# Designing a minibinder against a TonB family protein

The target is a TonB family protein from Verrucomicrobiota.

Target sequence: MDGTNTARGRPSGSAASSQPAWYGSMLHDRFFGEWVQPKTALPTGAKMSTLVQLRIESDGRVSIFTIARSSGNIVVDESVAAVAKRVTRVDPPPAGLAIAGHYDVKINFELSVE

Starting binder: MSEEERLLREFSEAQIEWFRARMRARKRNPKLRGGYAKITGDASISDEEFLALIERIKREVEEE

All structures and outcomes here are predictions from a model, plausible but untested by experiment.

## Phe11Leu, Lys38Asn, Ile39Val and Phe50Lys

In the starting binder, our reference, Phe11 (first helix) rests on target Pro20 and Leu97, and Phe50 (second helix) on target Leu51 and Lys106. The strand residues Lys38 and Ile39 only graze the target. Predicted binding is greatly reduced, and the model cannot place the binder reliably. Losing both aromatic rings may be responsible, though no replacement is tested alone.

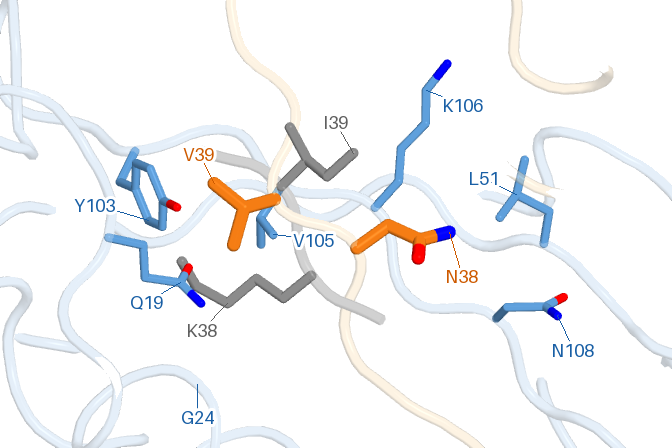
Ile39Val and Lys38Asn near target Tyr103, Val105 and Lys106, with old side chains gray, new ones orange and target residues blue. In every panel, a dashed line is a polar contact in that particular model; the text goes by what most predictions agree on, which may be fewer bonds.

## Glu4Gln

Glu4, early in the binder's first helix, has no stable target contact. With glutamine the design ranks higher and becomes the reference. Gln4 hydrogen-bonds to the backbone of target Gly96 and Ala98, and binder Ile39 gains contact with target His28. An amide can donate hydrogen bonds to backbone carbonyls, as a carboxylate cannot, which probably helps secure this end of the helix.

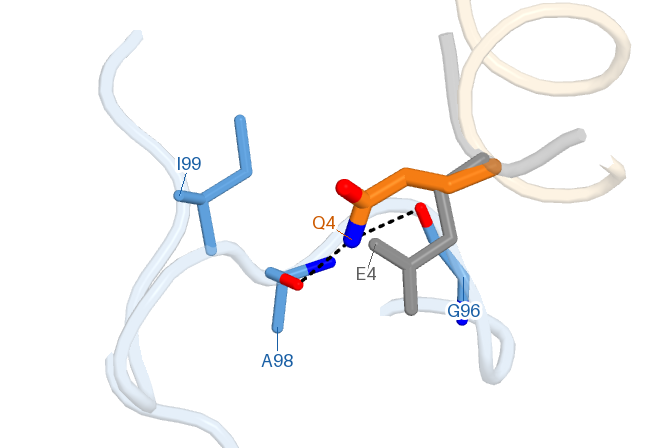
Glu4Gln near target Gly96, Ala98 and Ile99, with the old binder superposed on the new pose.

## Gln15Met, Lys38Ala and Ile45Met

In the reference, helix residue Gln15 lies against target Gly24, Lys38 pairs its backbone with target Asn108, and loop residue Ile45 touches and hydrogen-bonds to target Lys106. Predicted binding is improved, and all three replacements are carried forward. Met15 still meets target Gly24, and both backbone bonds survive. The contacts offer no clear explanation, although strand pairing evidently does not need the lysine side chain.

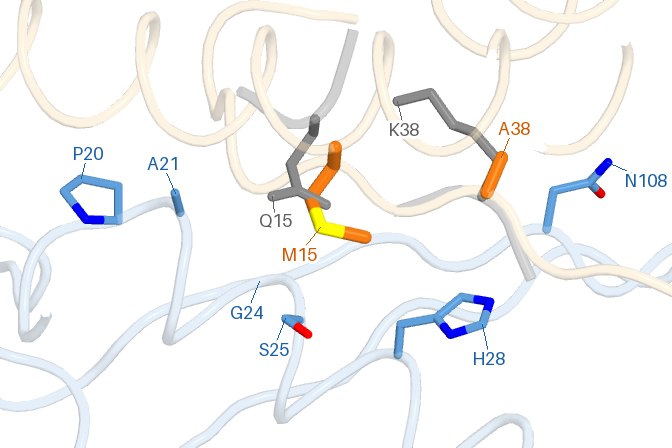
Gln15Met and Lys38Ala, with target Gly24, His28 and Asn108.

## Leu51Arg

The binder's Leu51, in the second helix, sits against target Arg69 and Asn108. The arginine design ranks lower and is set aside. Arg51 gives up the target's Asn108 and brings a positive charge close to its Arg69, so repulsion probably adds to poorer packing.

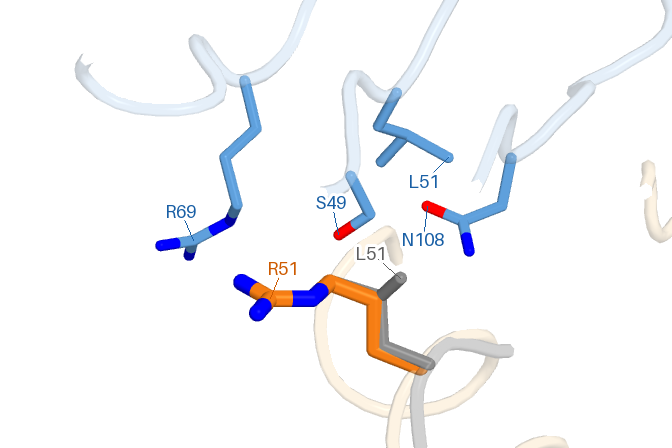
Leu51Arg among target Leu51, Arg69 and Asn108.

## Arg26Glu, Gly35Val and Leu51Phe

Binder Arg26 has no lasting target contact, loop residue Gly35 makes a backbone hydrogen bond to target Gln37, and Leu51 meets target Arg69 and Asn108. Together these replacements sharply reduce predicted binding. Val35 touches target Phe32, Trp35 and Gln37 but lacks the hydrogen bond, while Phe51 adds contact with target Leu51. The extra packing does not help, perhaps because valine strains a loop suited to glycine.

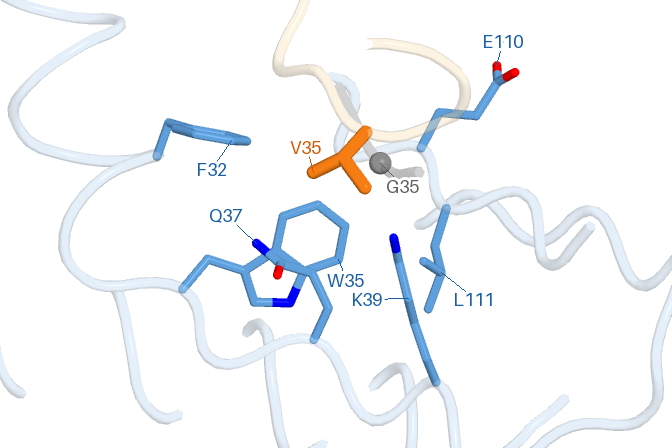
Gly35Val beside target Phe32, Trp35 and Gln37.

## Gly35Asn

Here Gly35, with its backbone bond to target Gln37, is replaced alone. The design ranks below the reference. Asn35 touches target Phe32 and Leu111 and hydrogen-bonds to target Gln37 and Ser112, but contacts disappear elsewhere, including that of binder Leu7 with target Leu97. As with valine, fitting a side chain here may disturb the rest of the interface.

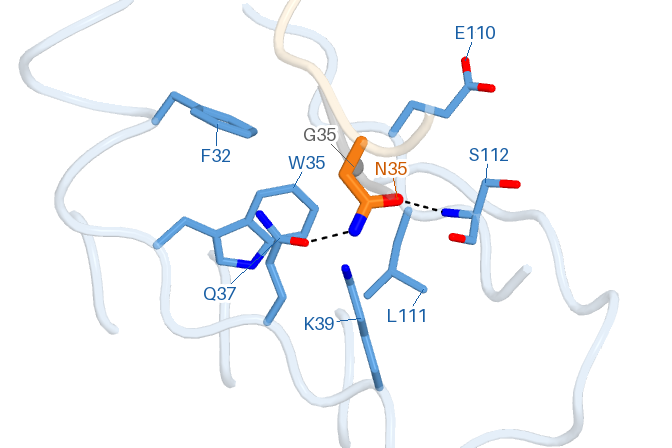
Gly35Asn with target Phe32, Gln37, Leu111 and Ser112.

## Tyr36Gly, Ala37Asn and Leu51Tyr

On the binder's strand, Tyr36 holds target Glu110 through backbone pairing and its side chain, while Ala37 nestles against target Phe32 and Phe109. Leu51 contacts target Arg69 and Asn108. Predicted binding is much reduced. Gly36 loses the pairing, Asn37 trades target Phe109 for a bond to the Glu110 backbone, and Tyr51 leaves target Asn108. Glycine is a poor strand former, so a loosened strand is one plausible cause.

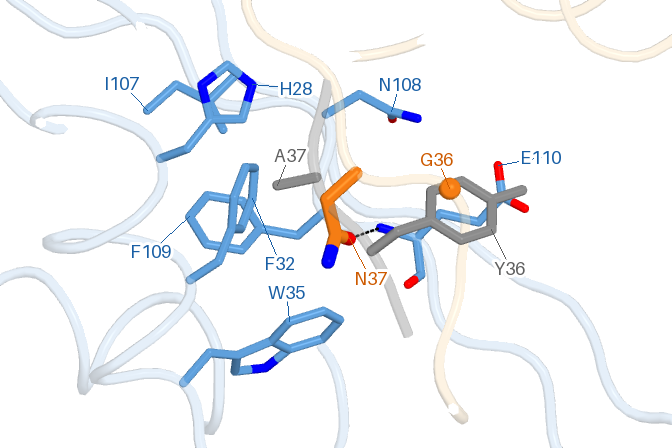
Ala37Asn and Tyr36Gly near target Phe32, Phe109 and Glu110.

## Leu7Ile

Leu7, in the binder's first helix, lies against target Gly96 and Leu97. Isoleucine improves predicted binding, giving a new reference. It keeps the same partners, and binder Phe11 now also reaches target Gln19. The differently branched side chain may seat the helix better against this loop.

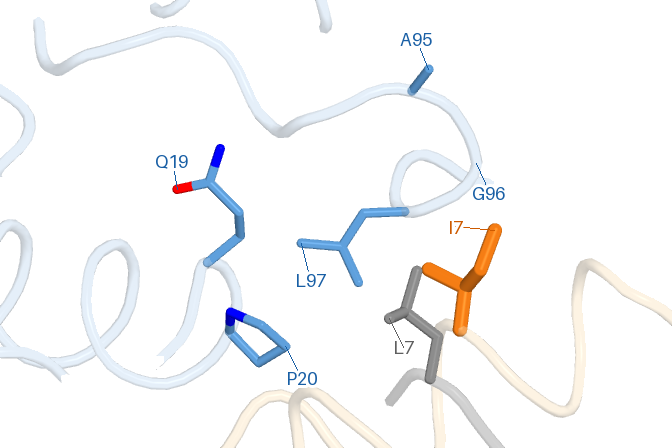
Leu7Ile beside target Gly96 and Leu97.

## Ser12Ala, Met15Gln, Tyr36His and Arg56Glu

Binder Ser12 and Arg56 have no regular target partners, Met15 touches target Gly24 and Tyr103, and Tyr36 pairs with target Glu110. This design ranks higher and takes over as the reference. The restored Gln15 hydrogen-bonds to target Tyr103, while His36 keeps the backbone pairing and packing at target Glu110 without tyrosine's additional hydrogen bond. The new bond or alanine's preference for helices could contribute, but the credit cannot be divided.

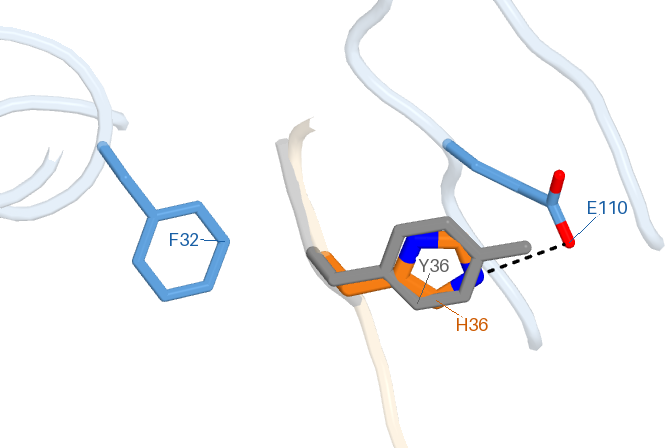
Tyr36His with target Phe32 and Glu110.

## Phe11Leu, Thr40Tyr and Glu48His

Binder Phe11 now occupies a pocket formed by target Gln19, Pro20, Tyr23, Pro94 and Leu97. Thr40 pairs with and leans on target Lys106, while Glu48 has no consistent partner. The design ranks far lower. Leu11 touches target Pro20, Leu97 and Tyr103 but loses the rest of the pocket, and Tyr40 keeps only the backbone pairing. An underfilled pocket is a likely contributor.

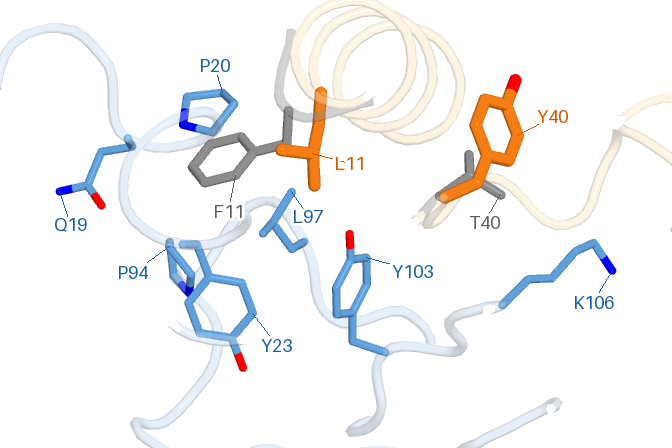
Phe11Leu and Thr40Tyr, with target Pro20, Tyr23, Leu97 and Lys106.

## His36Arg, Met45Glu and Asp47Ile

Binder His36 pairs with target Glu110, and Met45 brushes target Lys106. Asp47, in the second helix, forms a salt bridge with that lysine and touches target Leu51. Predicted binding is heavily reduced, with no dependable arrangement of the complex. Removing the salt bridge could matter, but there are no reliable contacts to check this against.

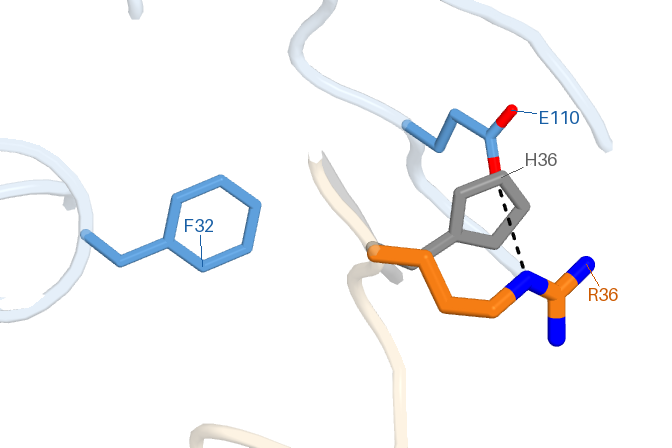
His36Arg near target Phe32 and Glu110.

## Gln15Glu

Binder Gln15 hydrogen-bonds to target Tyr103. Swapping its amide for a carboxylate reduces predicted binding. Glu15 loses the bond and only skims target Gly24, and binder Ala14 leaves target Pro20. Since methionine was also accommodated, this site may simply prefer an uncharged residue.

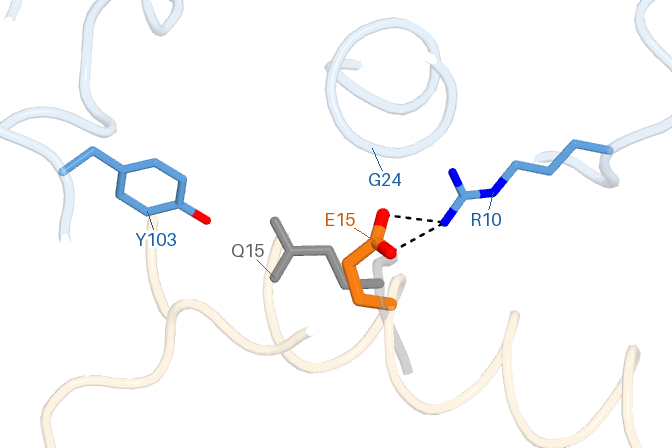
Gln15Glu with target Arg10, Gly24 and Tyr103.

## Phe11Arg, Gly34Ala, Leu51Phe and Lys58Phe

Binder Phe11 fills its pocket, and Gly34 lightly touches target Lys39 and Ser112. Leu51 meets target Leu51, Arg69 and Asn108, while Lys58 forms a salt bridge with target Glu110, close to target Lys47. The design falls far down the ranking, and its placement is uncertain. A charge in the largely nonpolar pocket and the removal of the salt bridge are both reasonable suspects.

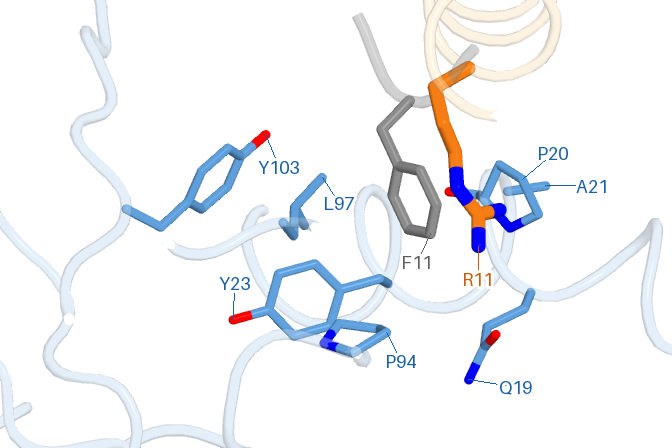
Phe11Arg near target Pro20, Tyr23 and Leu97, with the variant superposed on the earlier design's pose.

## Phe11Lys, Gly41Ile and Met45Lys

Alongside the pocket residue Phe11, two binder loop residues change: Gly41, marginally in contact with target Tyr103 to Val105, and Met45, near target Lys106. Predicted binding is strongly reduced. The binder shifts, with Lys11 retaining only target Leu97 and Ile41 settling on target Leu27, His28 and Ile107. Binder Gln4 and Ile7 both lose target Gly96, suggesting that the first helix has come loose.

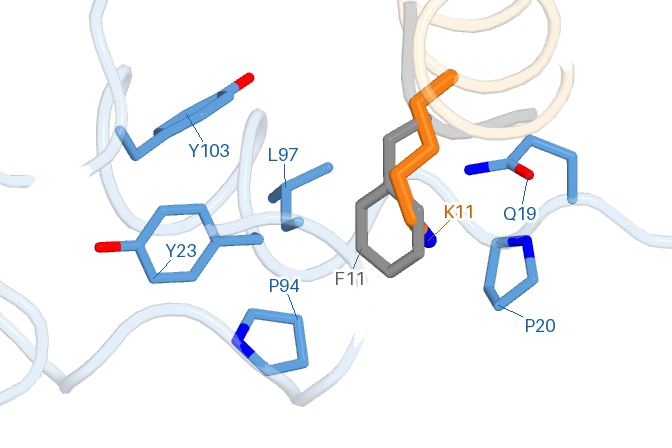
Phe11Lys with target Pro20, Tyr23, Pro94 and Leu97.

## Phe50Tyr

Binder Phe50 lies against target Leu51 and Lys106, and tyrosine adds just a hydroxyl. The design ranks much lower. Tyr50 keeps both partners and hydrogen-bonds to the backbone of target Asn108, while binder Phe11 moves from target Pro94 toward Tyr103. Because binder Ala38 pairs with that same asparagine, the hydroxyl may interfere with the strand junction.

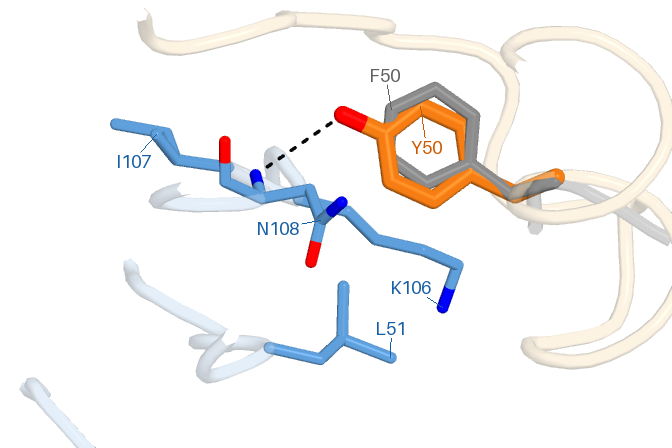
Phe50Tyr beside target Leu51, Lys106 and Asn108.

## Phe11Val, Ser46Thr, Glu48Lys and Phe50Tyr

Binder Phe11 occupies the pocket and Phe50 covers target Leu51 and Lys106, whereas Ser46 hardly reaches that lysine and Glu48 has no stable partner. Predicted binding is greatly reduced. Val11 holds only target Pro20 and Leu97, and Tyr50 again bonds to target Asn108. The tyrosine is very costly by itself, so valine's share is unknown.

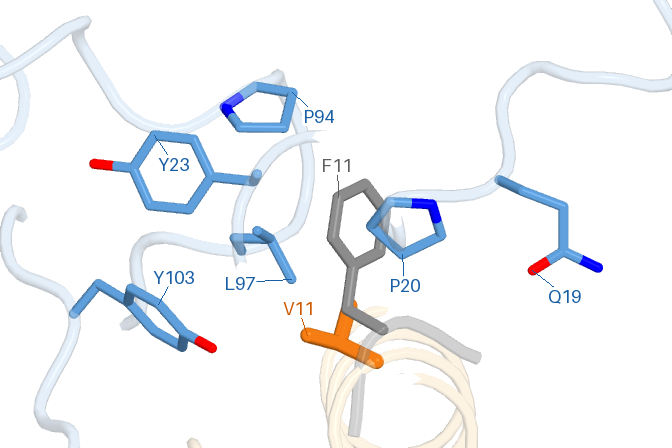
Phe11Val with target Pro20, Tyr23 and Leu97.

## Ile54Arg

Ile54, in the binder's second helix, rests against target Asn108. Arginine leaves the design far below the reference. It gains a salt bridge with target Glu110, yet binder Gln15 and Gly35 lose their hydrogen bonds and Phe11 loses target Pro94. A compact hydrophobic residue probably seats this helix better, and binder Lys58 already provides the glutamate with a partner.

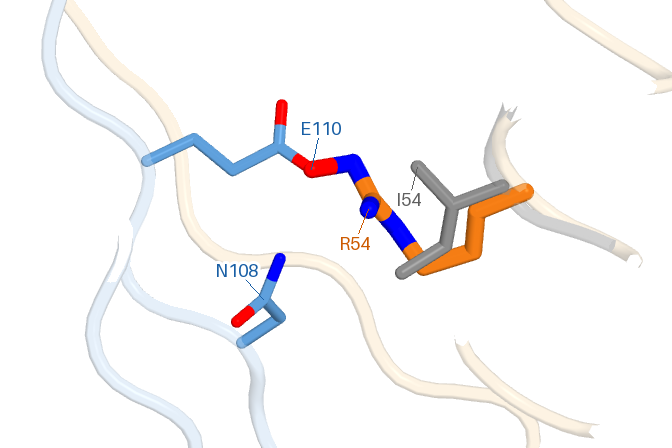
Ile54Arg with target Asn108 and Glu110.

## Gln4Ala, Leu8Glu, Glu10Asp and Phe50Leu

Binder Gln4 bonds to the backbone of target Gly96 and Ala98, Leu8 contacts target Leu97 and Ile99, Glu10 grazes target Pro20, and Phe50 covers target Leu51 and Lys106. Predicted binding is markedly reduced. Ala4 touches target Ile99 but makes neither bond, Glu8 and Asp10 make little or no contact, and Leu50 loses target Leu51. Both helices seem to lose their grip.

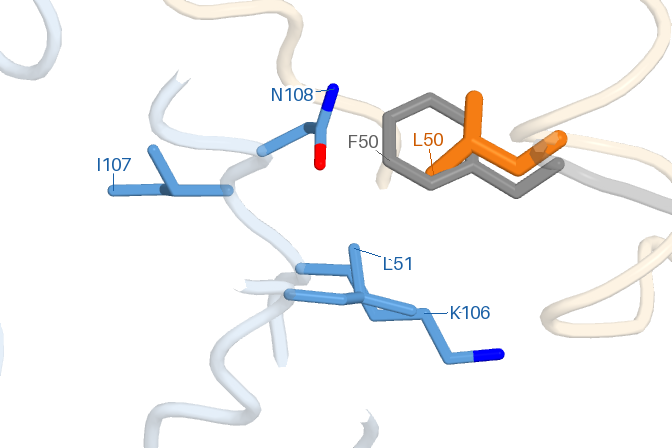
Phe50Leu near target Leu51 and Lys106.

## What this target wants from a binder

The best design is the reference established by Ser12Ala, Met15Gln, Tyr36His and Arg56Glu, which also carries Glu4Gln, Leu7Ile, Lys38Ala and Ile45Met. It ranks far above the start, with a confidently predicted interface.

Final binder: MSEQERILREFAEAQIEWFRARMRARKRNPKLRGGHAAITGDASMSDEEFLALIEEIKREVEEE

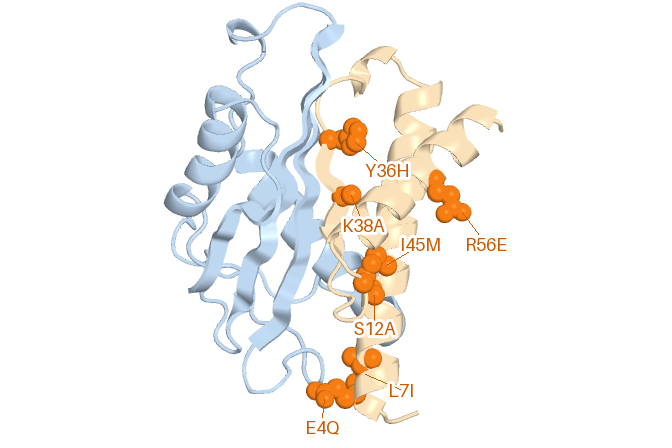
The final complex, with the target pale blue, the binder pale orange and side chains that differ from the start as orange spheres.

On the binder's first helix, the predictions favor an amide at 4 and hydrophobic Ile7 and Leu8 against the target's Gly96 to Ile99 loop, with uncharged Gln15 beside target Tyr103 and Trp18 on target His28. Phe11 appears central: every design with a smaller or charged residue there ranks far lower, though always with other replacements present.

In the middle, they favor glycine at 35 and an intact strand, with binder residues 36, 38 and 40 pairing with target Glu110, Asn108 and Lys106. Small Ala37 faces target Phe32, and Ile39 meets target Leu27, His28 and Ile107.

On the second helix, they favor nonpolar Phe50, Leu51 and Ile54, flanked by salt bridges from Asp47 to target Lys106 and from Lys58 to target Glu110. The clearest things to avoid in the binder are glutamate at 15, asparagine at 35, tyrosine at 50 and arginine at 51 or 54. Several of these add a hydrogen bond or salt bridge yet reduce predicted binding, so a new contact has to be weighed against what it displaces.